# Reading the interface between a nanobody and LolB

The target is LolB, an outer-membrane lipoprotein from *Chromohalobacter salexigens*. The site spans several β-strands, a helix bearing glutamates and glutamines, and the loops around them.

Target sequence: CASQAPSPDQSRDRGDWEAQIERLQTLDAWSLAGKVGLRTNEGSESANIDWQQRPDTYRILISGPFGAGRTLLTGRPGAVTLTNGEGRFEAETPEALMEQQLGWSLPISALDYWVRGLPAPEGGERIEHDEQGFPQQLRQFGWTIEYRDWTRADTLWMPRRLVMTYGELRATLVANQWQLLSDT

Starting nanobody sequence: QVQLQESGGGLVQPGGSLRLSCAASGFTISTSIMSWVRQAPGEGREWVSDIGSSGTYIYYADSVKGRFTIARDNVKNTLYLLMDSLKSDDTAVYYCARIGPRLLSPKKFAYWGQGTQVTVSS

Structure prediction before any mutation:
Amino acid sequence: CASQAPSPDQSRDRGDWEAQIERLQTLDAWSLAGKVGLRTNEGSESANIDWQQRPDTYRILISGPFGAGRTLLTGRPGAVTLTNGEGRFEAETPEALMEQQLGWSLPISALDYWVRGLPAPEGGERIEHDEQGFPQQLRQFGWTIEYRDWTRADTLWMPRRLVMTYGELRATLVANQWQLLSDT
Amino acid sequence: QVQLQESGGGLVQPGGSLRLSCAASGFTISTSIMSWVRQAPGEGREWVSDIGSSGTYIYYADSVKGRFTIARDNVKNTLYLLMDSLKSDDTAVYYCARIGPRLLSPKKFAYWGQGTQVTVSS
Repeated sequence: CASQAPSPDQSRDRGDWEAQIERLQTLDAWSLAGKVGLRTNEGSESANIDWQQRPDTYRILISGPFGAGRTLLTGRPGAVTLTNGEGRFEAETPEALMEQQLGWSLPISALDYWVRGLPAPEGGERIEHDEQGFPQQLRQFGWTIEYRDWTRADTLWMPRRLVMTYGELRATLVANQWQLLSDT
Repeated sequence: QVQLQESGGGLVQPGGSLRLSCAASGFTISTSIMSWVRQAPGEGREWVSDIGSSGTYIYYADSVKGRFTIARDNVKNTLYLLMDSLKSDDTAVYYCARIGPRLLSPKKFAYWGQGTQVTVSS
């Protein structure tokens, strides 16, 4: 039995990124569990995140440490609901609900791509790569996404830690667990 | 230093109009969600209107819908509230504020100005 285990990112080889891009682009069902942090000039807040993504729907649960508080965002095109301790709210887009109820927004449709290491398809992106050829920094729509760590999920390398900045706002996502779902 | 400074208040008759301004310094409103809130004498603060960072998402309290218009000028770093068809019930000190980003915390306003007085009386 092994007496030590190196970091998962130490196993990434040159060429692995290019070999997996198409599979990441077609991956439309997955879940992740981990931590999310929000930092501004006024302070910081962190929470647990559970995100279930399907081709036409999504469910994002943000919950506090020790079971304190929750925000649930569920939706499909044209019909999005946000539920928290203050009530249940509906809108046509998740961005509208986030601005109205949380005081900030992140383009959720773009985040769906960014959490997989991909730019959103609308273009305008700039990508810098690390020594292994994996994305290190992605800039798109005024956001800067820094990929600080990668993890192996099944046969794909998925982002493990993202730091996303826009102006003074900094959001951190740590994906402690990925589940990649195969819909054939 | 972050500062919000309201202006444009005054005395008007019922049915009159005013345009309030809120000049921001120390931050750019272009990346912020901004709000107008008012406080009548002896009462708590009442939310009036929000405008999203892009100007696309705009919301009003029921008591002011159809009469008030919120707007932003990102070049001048200034927030506006155009008030038409004013009523005596609109008499209050009007504040602009930045909505503080959150995940689970209660909704809060991060920065406040000193306010500008609007008085509607015949």

All structures and binding effects here are computed predictions, not experimental findings. Numbering is sequential along each chain rather than by an antibody scheme, and mutations are always in the nanobody.

Initially, the nanobody's CDR3 loop lays Leu103 and Leu104 against LolB's strands, while Ile33 in CDR1 and Tyr57 and Tyr59 in CDR2 rest on the helix.

## The helix and the strands

Trial 1. Once Ile33→Met, Ser53→Arg and Lys108→Asn are introduced, the predicted interaction persists essentially unaltered. Arg53 in CDR2 forms a salt bridge with LolB's Glu99, while Met33 leaves LolB's Gly103 and Trp104 for Gln100. Gains and losses may cancel, and the starting design remains the running best.

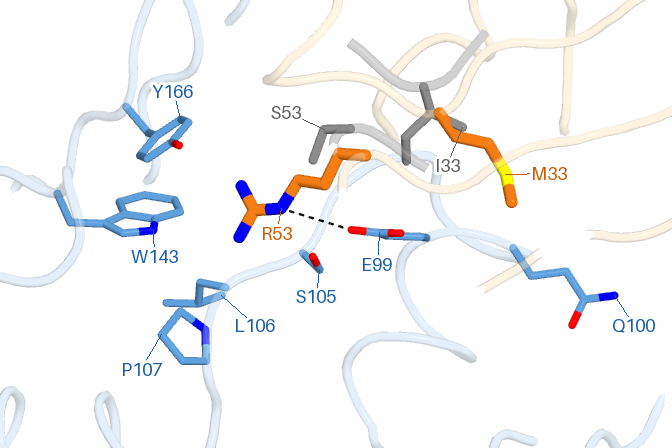
Ile33→Met and Ser53→Arg near LolB's Glu99 and Gln100, with old side chains gray, new ones orange and target residues blue. Each close-up shows one of several predicted models, with close polar atoms joined by dashes; a bond that most other predictions lack is treated as absent in the text.

Trial 2. If Tyr57→Arg, Leu104→Trp and Tyr111→His are introduced, the computed verdict is little change, so none is kept. Trp104 spreads onto LolB's Gly64, Pro65 and Ala68, and Arg57 hydrogen-bonds to its Gln100. Packing on LolB's Tyr166 and Leu169 is lost, perhaps offsetting these additions.

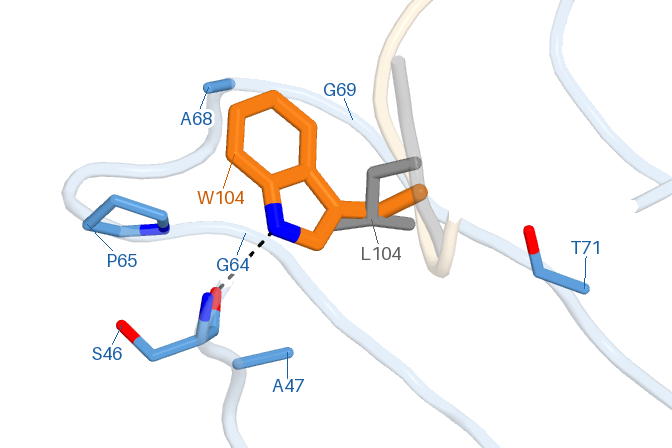
Leu104→Trp beside LolB's Ser46, Pro65 and Ala68.

Trial 3. Gly52→Arg, Leu103→Val and Ala110→Arg versus the running best: the predicted advantage goes to the running best. Leu103 had rested on LolB's Leu38, Glu45 and Ser46, and valine has less reach. The variant cannot be placed reliably, however, so contacts cannot identify the cause.

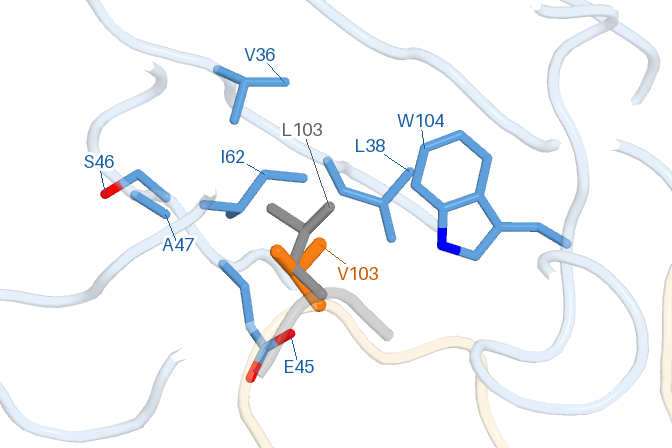
Leu103→Val with LolB's Leu38, Glu45 and Ser46.

Trial 4. Our model suggests that Ile33→Val, Ser53→Met and Lys107→Arg greatly enhance recognition of the target. Where serine only grazed LolB's Glu99, Met53 makes a backbone hydrogen bond to it and settles against LolB's Trp104, Ser105, Tyr166 and Leu169, a largely hydrophobic patch suited to a flexible, nonpolar side chain.

In CDR3, Lys107 had hardly engaged the target. Arg107 hydrogen-bonds to the backbone of LolB's Glu99 and Gln100, plausibly because its guanidinium group suits the carbonyls exposed at a helix end. Val33 stays on LolB's Glu99 and Gly103. All three mutations are carried forward.

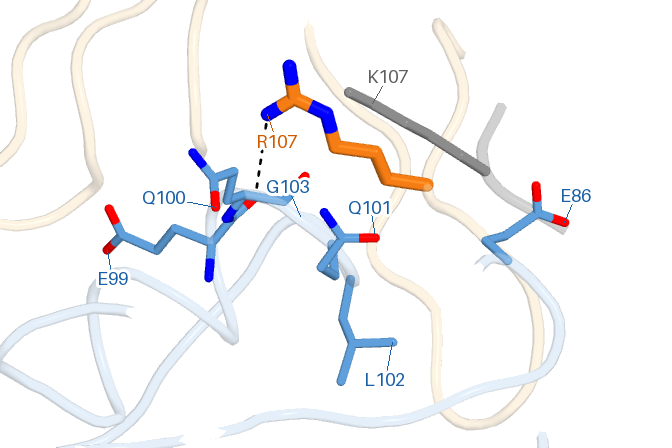
Lys107→Arg beside LolB's Glu99 through Gly103.

Trial 5. Val33→Leu with Leu103→Ser appears highly detrimental to predicted binding. Small, polar serine is an unlikely substitute for leucine against LolB's Val36 and Leu38. That explanation stays tentative, since no dependable bound arrangement emerges.

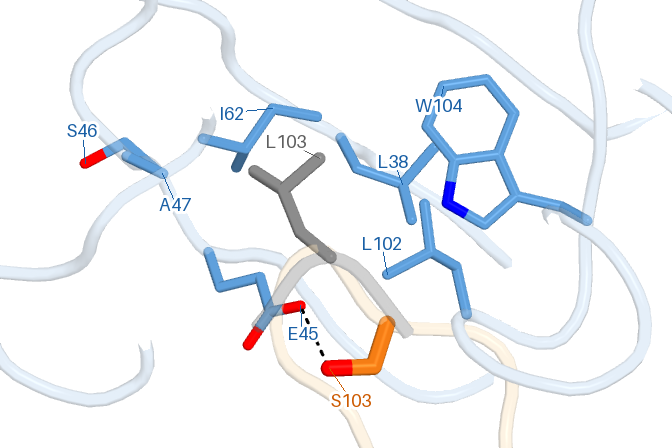
Leu103→Ser with LolB's Leu38, Glu45 and Ile62.

Trial 6. Once Val33→Thr, Leu104→Lys and Tyr111→Asn are introduced, the modelled interaction stays much the same, and the running best stands. Lys104 gives up packing on LolB's Ala47 and Ile62, while Thr33 and Asn111 hydrogen-bond to LolB's Glu99 backbone and Glu42, respectively. Either these bonds compensate or nanobody position 104 is fairly tolerant.

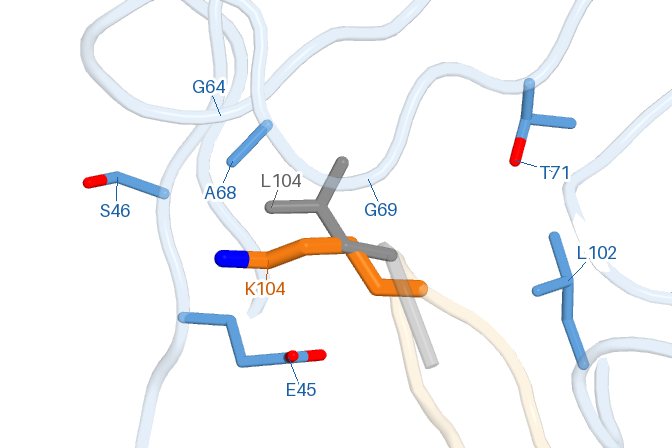
Leu104→Lys near LolB's Glu45, Ser46 and Gly69.

## The helix end and the neighbouring aromatic patch

Trial 7. If Met53→Ala, Gly100→Ala and Phe109→Tyr are introduced, the predicted verdict is severe impairment. Ala53 keeps the backbone bond to LolB's Glu99 but cannot reach the patch around its Trp104 and Tyr166. The other two positions make little or no contact, so the vacated patch is the likeliest cause.

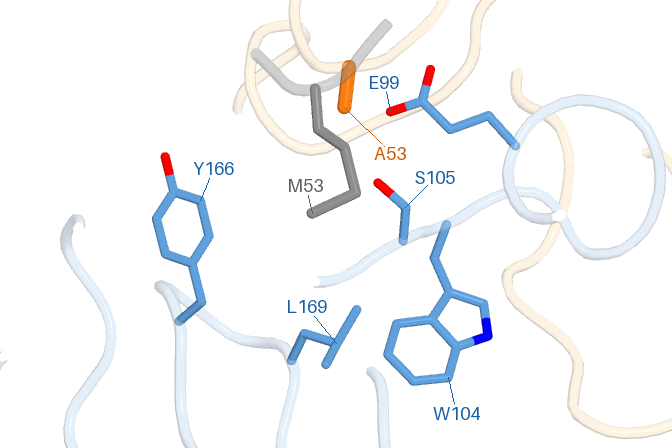
Met53→Ala facing LolB's Trp104, Tyr166 and Leu169.

Trial 8. Tyr57→Ala, Arg102→Met and Arg107→Trp versus the running best: a large computed advantage to the running best. Trp107 lies on LolB's Glu86, abandoning the helix-end bonds, and Ala57 loses tyrosine's hold on LolB's Thr93, Glu95 and Ala96. Met102 preserves its backbone bonds, which points toward the other two mutations.

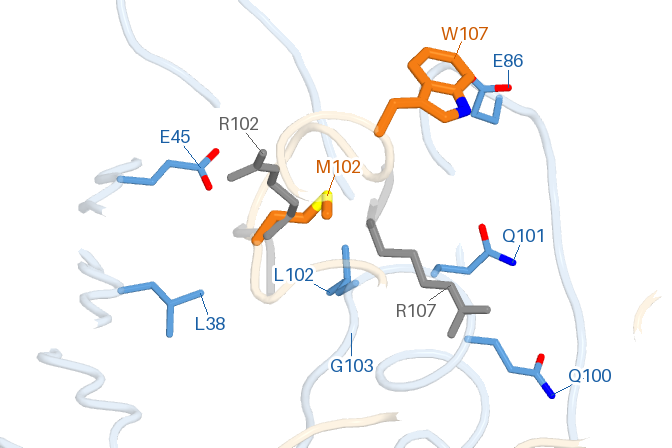
Arg102→Met and Arg107→Trp near LolB's Glu86, Gln101 and Leu102.

Trial 9. Our model suggests that Thr28→Arg, Pro106→Asn and Arg107→Thr greatly hinder recognition. Arg28 gains a salt bridge with LolB's Glu168, but Asn106 loosens contact with its Glu86, and short Thr107 misses the helix end. The new charge pair apparently cannot repay those losses.

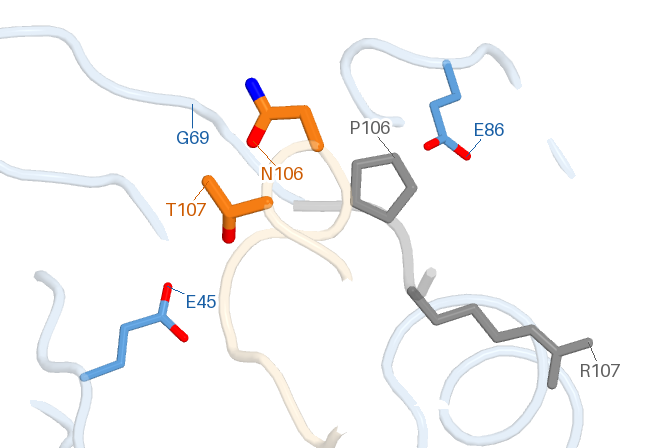
Arg107→Thr and Pro106→Asn near LolB's Glu45, Gly69 and Glu86, with the old binder overlaid on the new pose.

Trial 10. Met53→Trp with Arg102→Ser appears strongly detrimental to modelled binding. Trp53 covers methionine's patch and adds LolB's Trp143, while Ser102 retains its backbone bonds, so local contacts do not explain the drop. The rigid indole may shift the nanobody, as hydrogen bonds from its Thr31 and Tyr57 vanish. Losing arginine's charge beside an acidic surface could also matter.

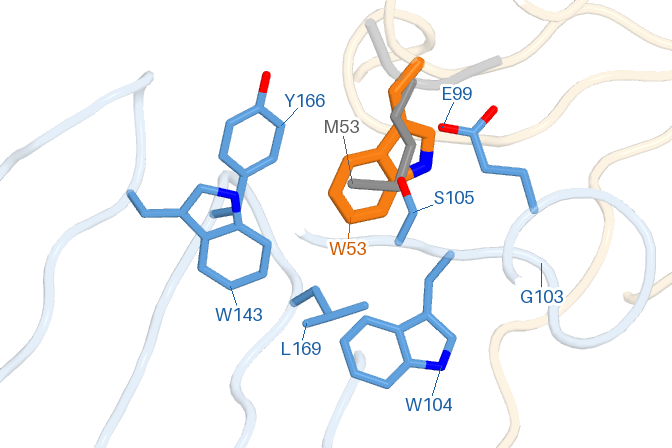
Met53→Trp among LolB's Trp104, Trp143 and Tyr166.

Trial 11. Once Met53→Ser and Arg107→Lys are introduced, the predicted interaction weakens sharply. These reversions remove both the patch packing and the helix-end bonds, so Val33 alone does not sustain the earlier gain. Lysine keeps the positive charge yet only skims LolB, suggesting that arginine's contacts depend on its shape and hydrogen-bond donors.

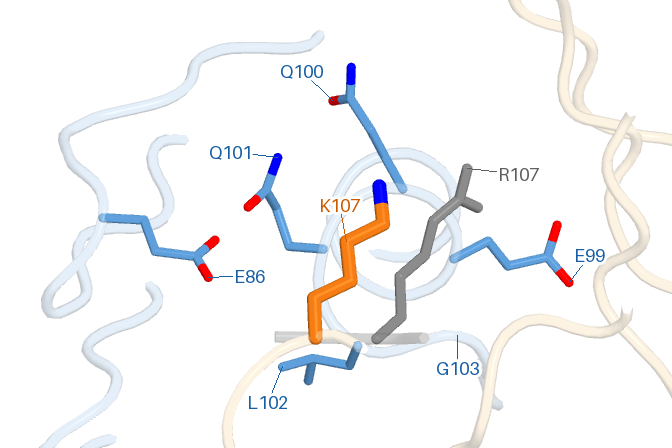
Arg107→Lys near LolB's Glu86, Glu99 and Gln100.

Trial 12. If Ser30→Leu, Val33→His and Ile99→Gln are introduced, the expected verdict is impairment. His33 adds hydrogen bonds to LolB's Glu99, the nanobody's Gln99 meets LolB's Gly103, and Leu30 finds no lasting partner. Meanwhile, Thr28 and Thr31 lose their bonds to LolB's Glu168, perhaps because CDR1 shifts to accommodate larger residues.

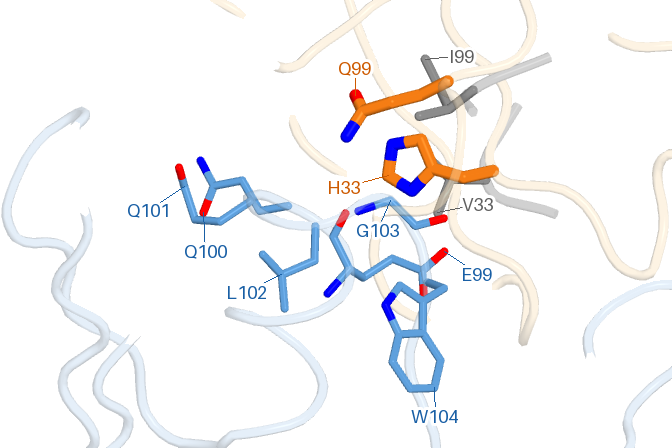
Val33→His and Ile99→Gln beside LolB's Glu99 and Gly103.

## The strand face and the surrounding loops

Trial 13. Thr28→Ser and Ser105→Gly versus the running best: a slight predicted advantage to the variant, and both are carried forward. Ser28 loses a backbone bond to LolB's Glu168, Gly105 remains at the fringe, and the nanobody's Ile99 gains packing on LolB's Gly103. The contacts offer no clear explanation, though glycine might ease the CDR3 turn.

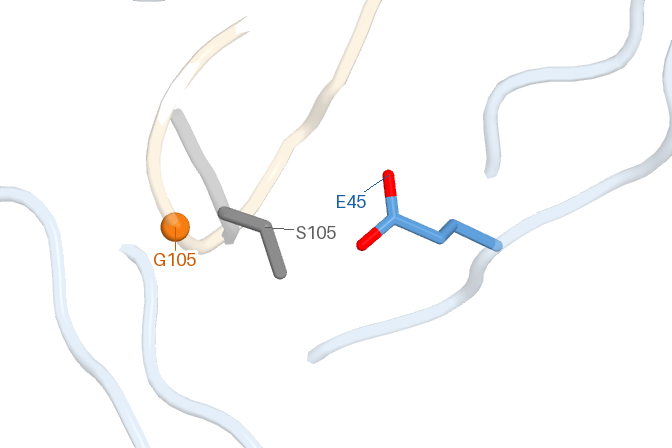
Ser105→Gly near LolB's Glu45.

Trial 14. Our model suggests that Ser28→Thr, Met53→Ala and Ile58→Lys severely hinder recognition. Thr28 regains hydrogen bonding to LolB's Glu168, and position 58 stays clear of the target. Ala53 again vacates the aromatic patch, and a second large loss with different accompanying mutations strengthens the case for methionine.

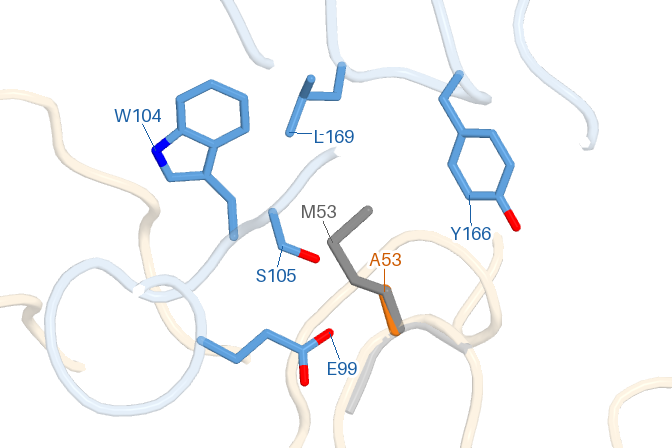
Met53→Ala near LolB's Glu99, Trp104 and Tyr166.

Trial 15. The combination of Ser54→Tyr, Pro101→Ser and Leu103→Val appears detrimental to computed binding. Tyr54 reaches LolB's Trp143 and Tyr166, but Ser101 lets go of LolB's Thr40 and Leu169, and Val103 no longer reaches its Val36, Gly37 or Ser46. Thinner packing beneath CDR3 seems to outweigh the addition.

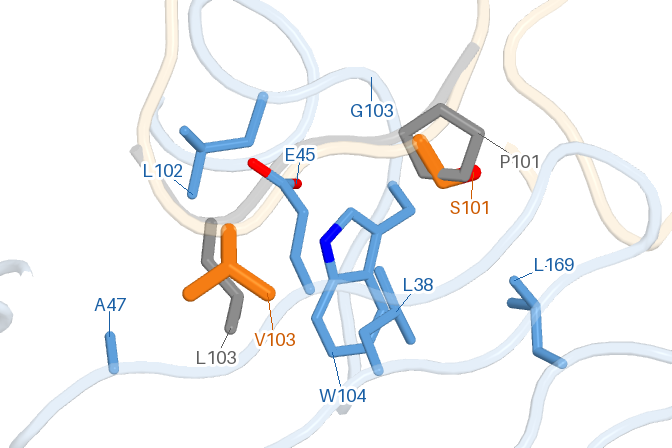
Leu103→Val and Pro101→Ser near LolB's Leu38, Trp104 and Leu169.

Trial 16. Once Gly52→Arg and Arg107→Leu are introduced, the modelled interaction weakens greatly. Leu107 still touches LolB's Gln101 and Leu102, but its side chain cannot donate hydrogen bonds. Arg52 now bonds to the helix-end backbone, while Met53 loses its contacts with LolB's Glu99 and Leu169. Supplying arginine from this direction may disturb its neighbour.

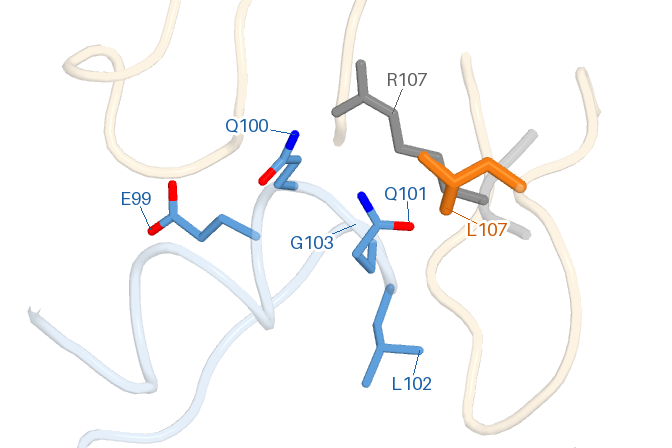
Arg107→Leu beside LolB's Gln100, Gln101 and Leu102.

Trial 17. If Leu103→Met and Leu104→Tyr are introduced, the predicted verdict is probably impairment. Met103 stays on the hydrophobic strand face but loses the backbone bond to LolB's Thr71. Tyr104 leaves LolB's Ala47 and Ile62 for the loop around its Pro65. Arg107 also loses its bond to LolB's Glu99, so CDR3 may sit less snugly.

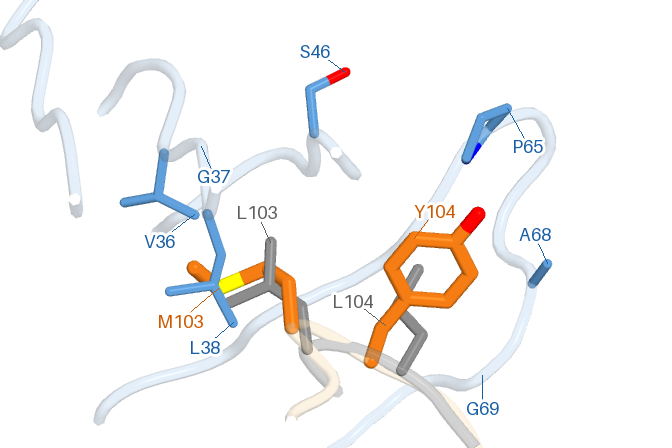
Leu103→Met and Leu104→Tyr with LolB's Val36, Leu38 and Pro65.

Trial 18. Ser30→Arg, Thr31→Ser and Ser54→Arg versus the running best: a slight computed advantage to the variant, and all three are kept. Where the serines scarcely met the target, the longer Arg30 and Arg54 hydrogen-bond to the backbone of LolB's Gly142 and Phe141, respectively. Ser31 preserves packing on LolB's Tyr166. Met53 slips off LolB's Leu169, which may limit the gain.

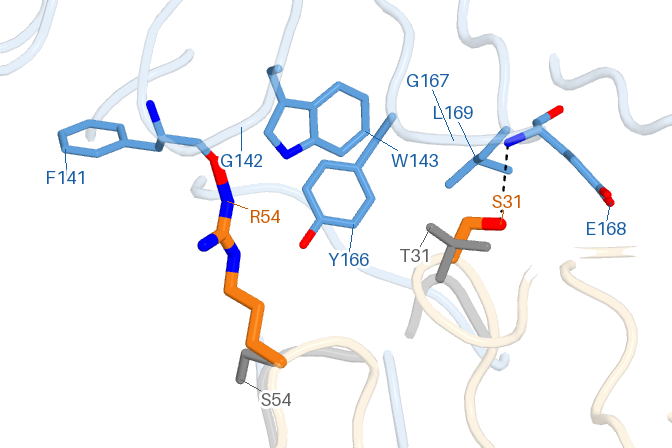
Thr31→Ser and Ser54→Arg near LolB's Phe141, Tyr166 and Glu168.

## What LolB wants from a binder

The design from trial 18 is the overall best and is predicted to bind far better than the start, with a confidently modelled interface. It carries Thr28→Ser, Ser30→Arg, Thr31→Ser, Ile33→Val, Ser53→Met, Ser54→Arg, Ser105→Gly and Lys107→Arg.

Final sequence: QVQLQESGGGLVQPGGSLRLSCAASGFSIRSSVMSWVRQAPGEGREWVSDIGMRGTYIYYADSVKGRFTIARDNVKNTLYLLMDSLKSDDTAVYYCARIGPRLLGPRKFAYWGQGTQVTVSS

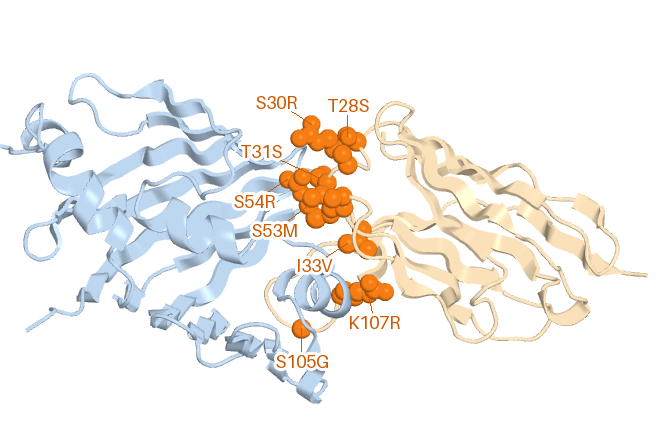
The whole final complex, with LolB pale blue, the nanobody pale orange and side chains that differ from the start as orange spheres.

The predictions favor three main nanobody anchors: flexible, nonpolar Met53 on LolB's aromatic patch, Arg107 donating hydrogen bonds to its helix end, and Leu103 on its strand face. Mutations always came in groups, so these individual roles are inferences. The nanobody's Tyr57, Pro101 and Arg102 backbone provide supporting contacts.

At the rim, the predictions slightly favor a combination in which Arg30 and Arg54 reach LolB's loop backbone. Nanobody positions 104 and 111 seem more permissive, and position 33 accommodates compact valine or threonine.

They disfavor designs that shrink Met53 or enlarge it to tryptophan, replace Arg107 even with lysine, shorten Leu103, or put arginine in place of Gly52. Extra salt bridges or aromatic contacts elsewhere are not predicted to make up for a lost anchor.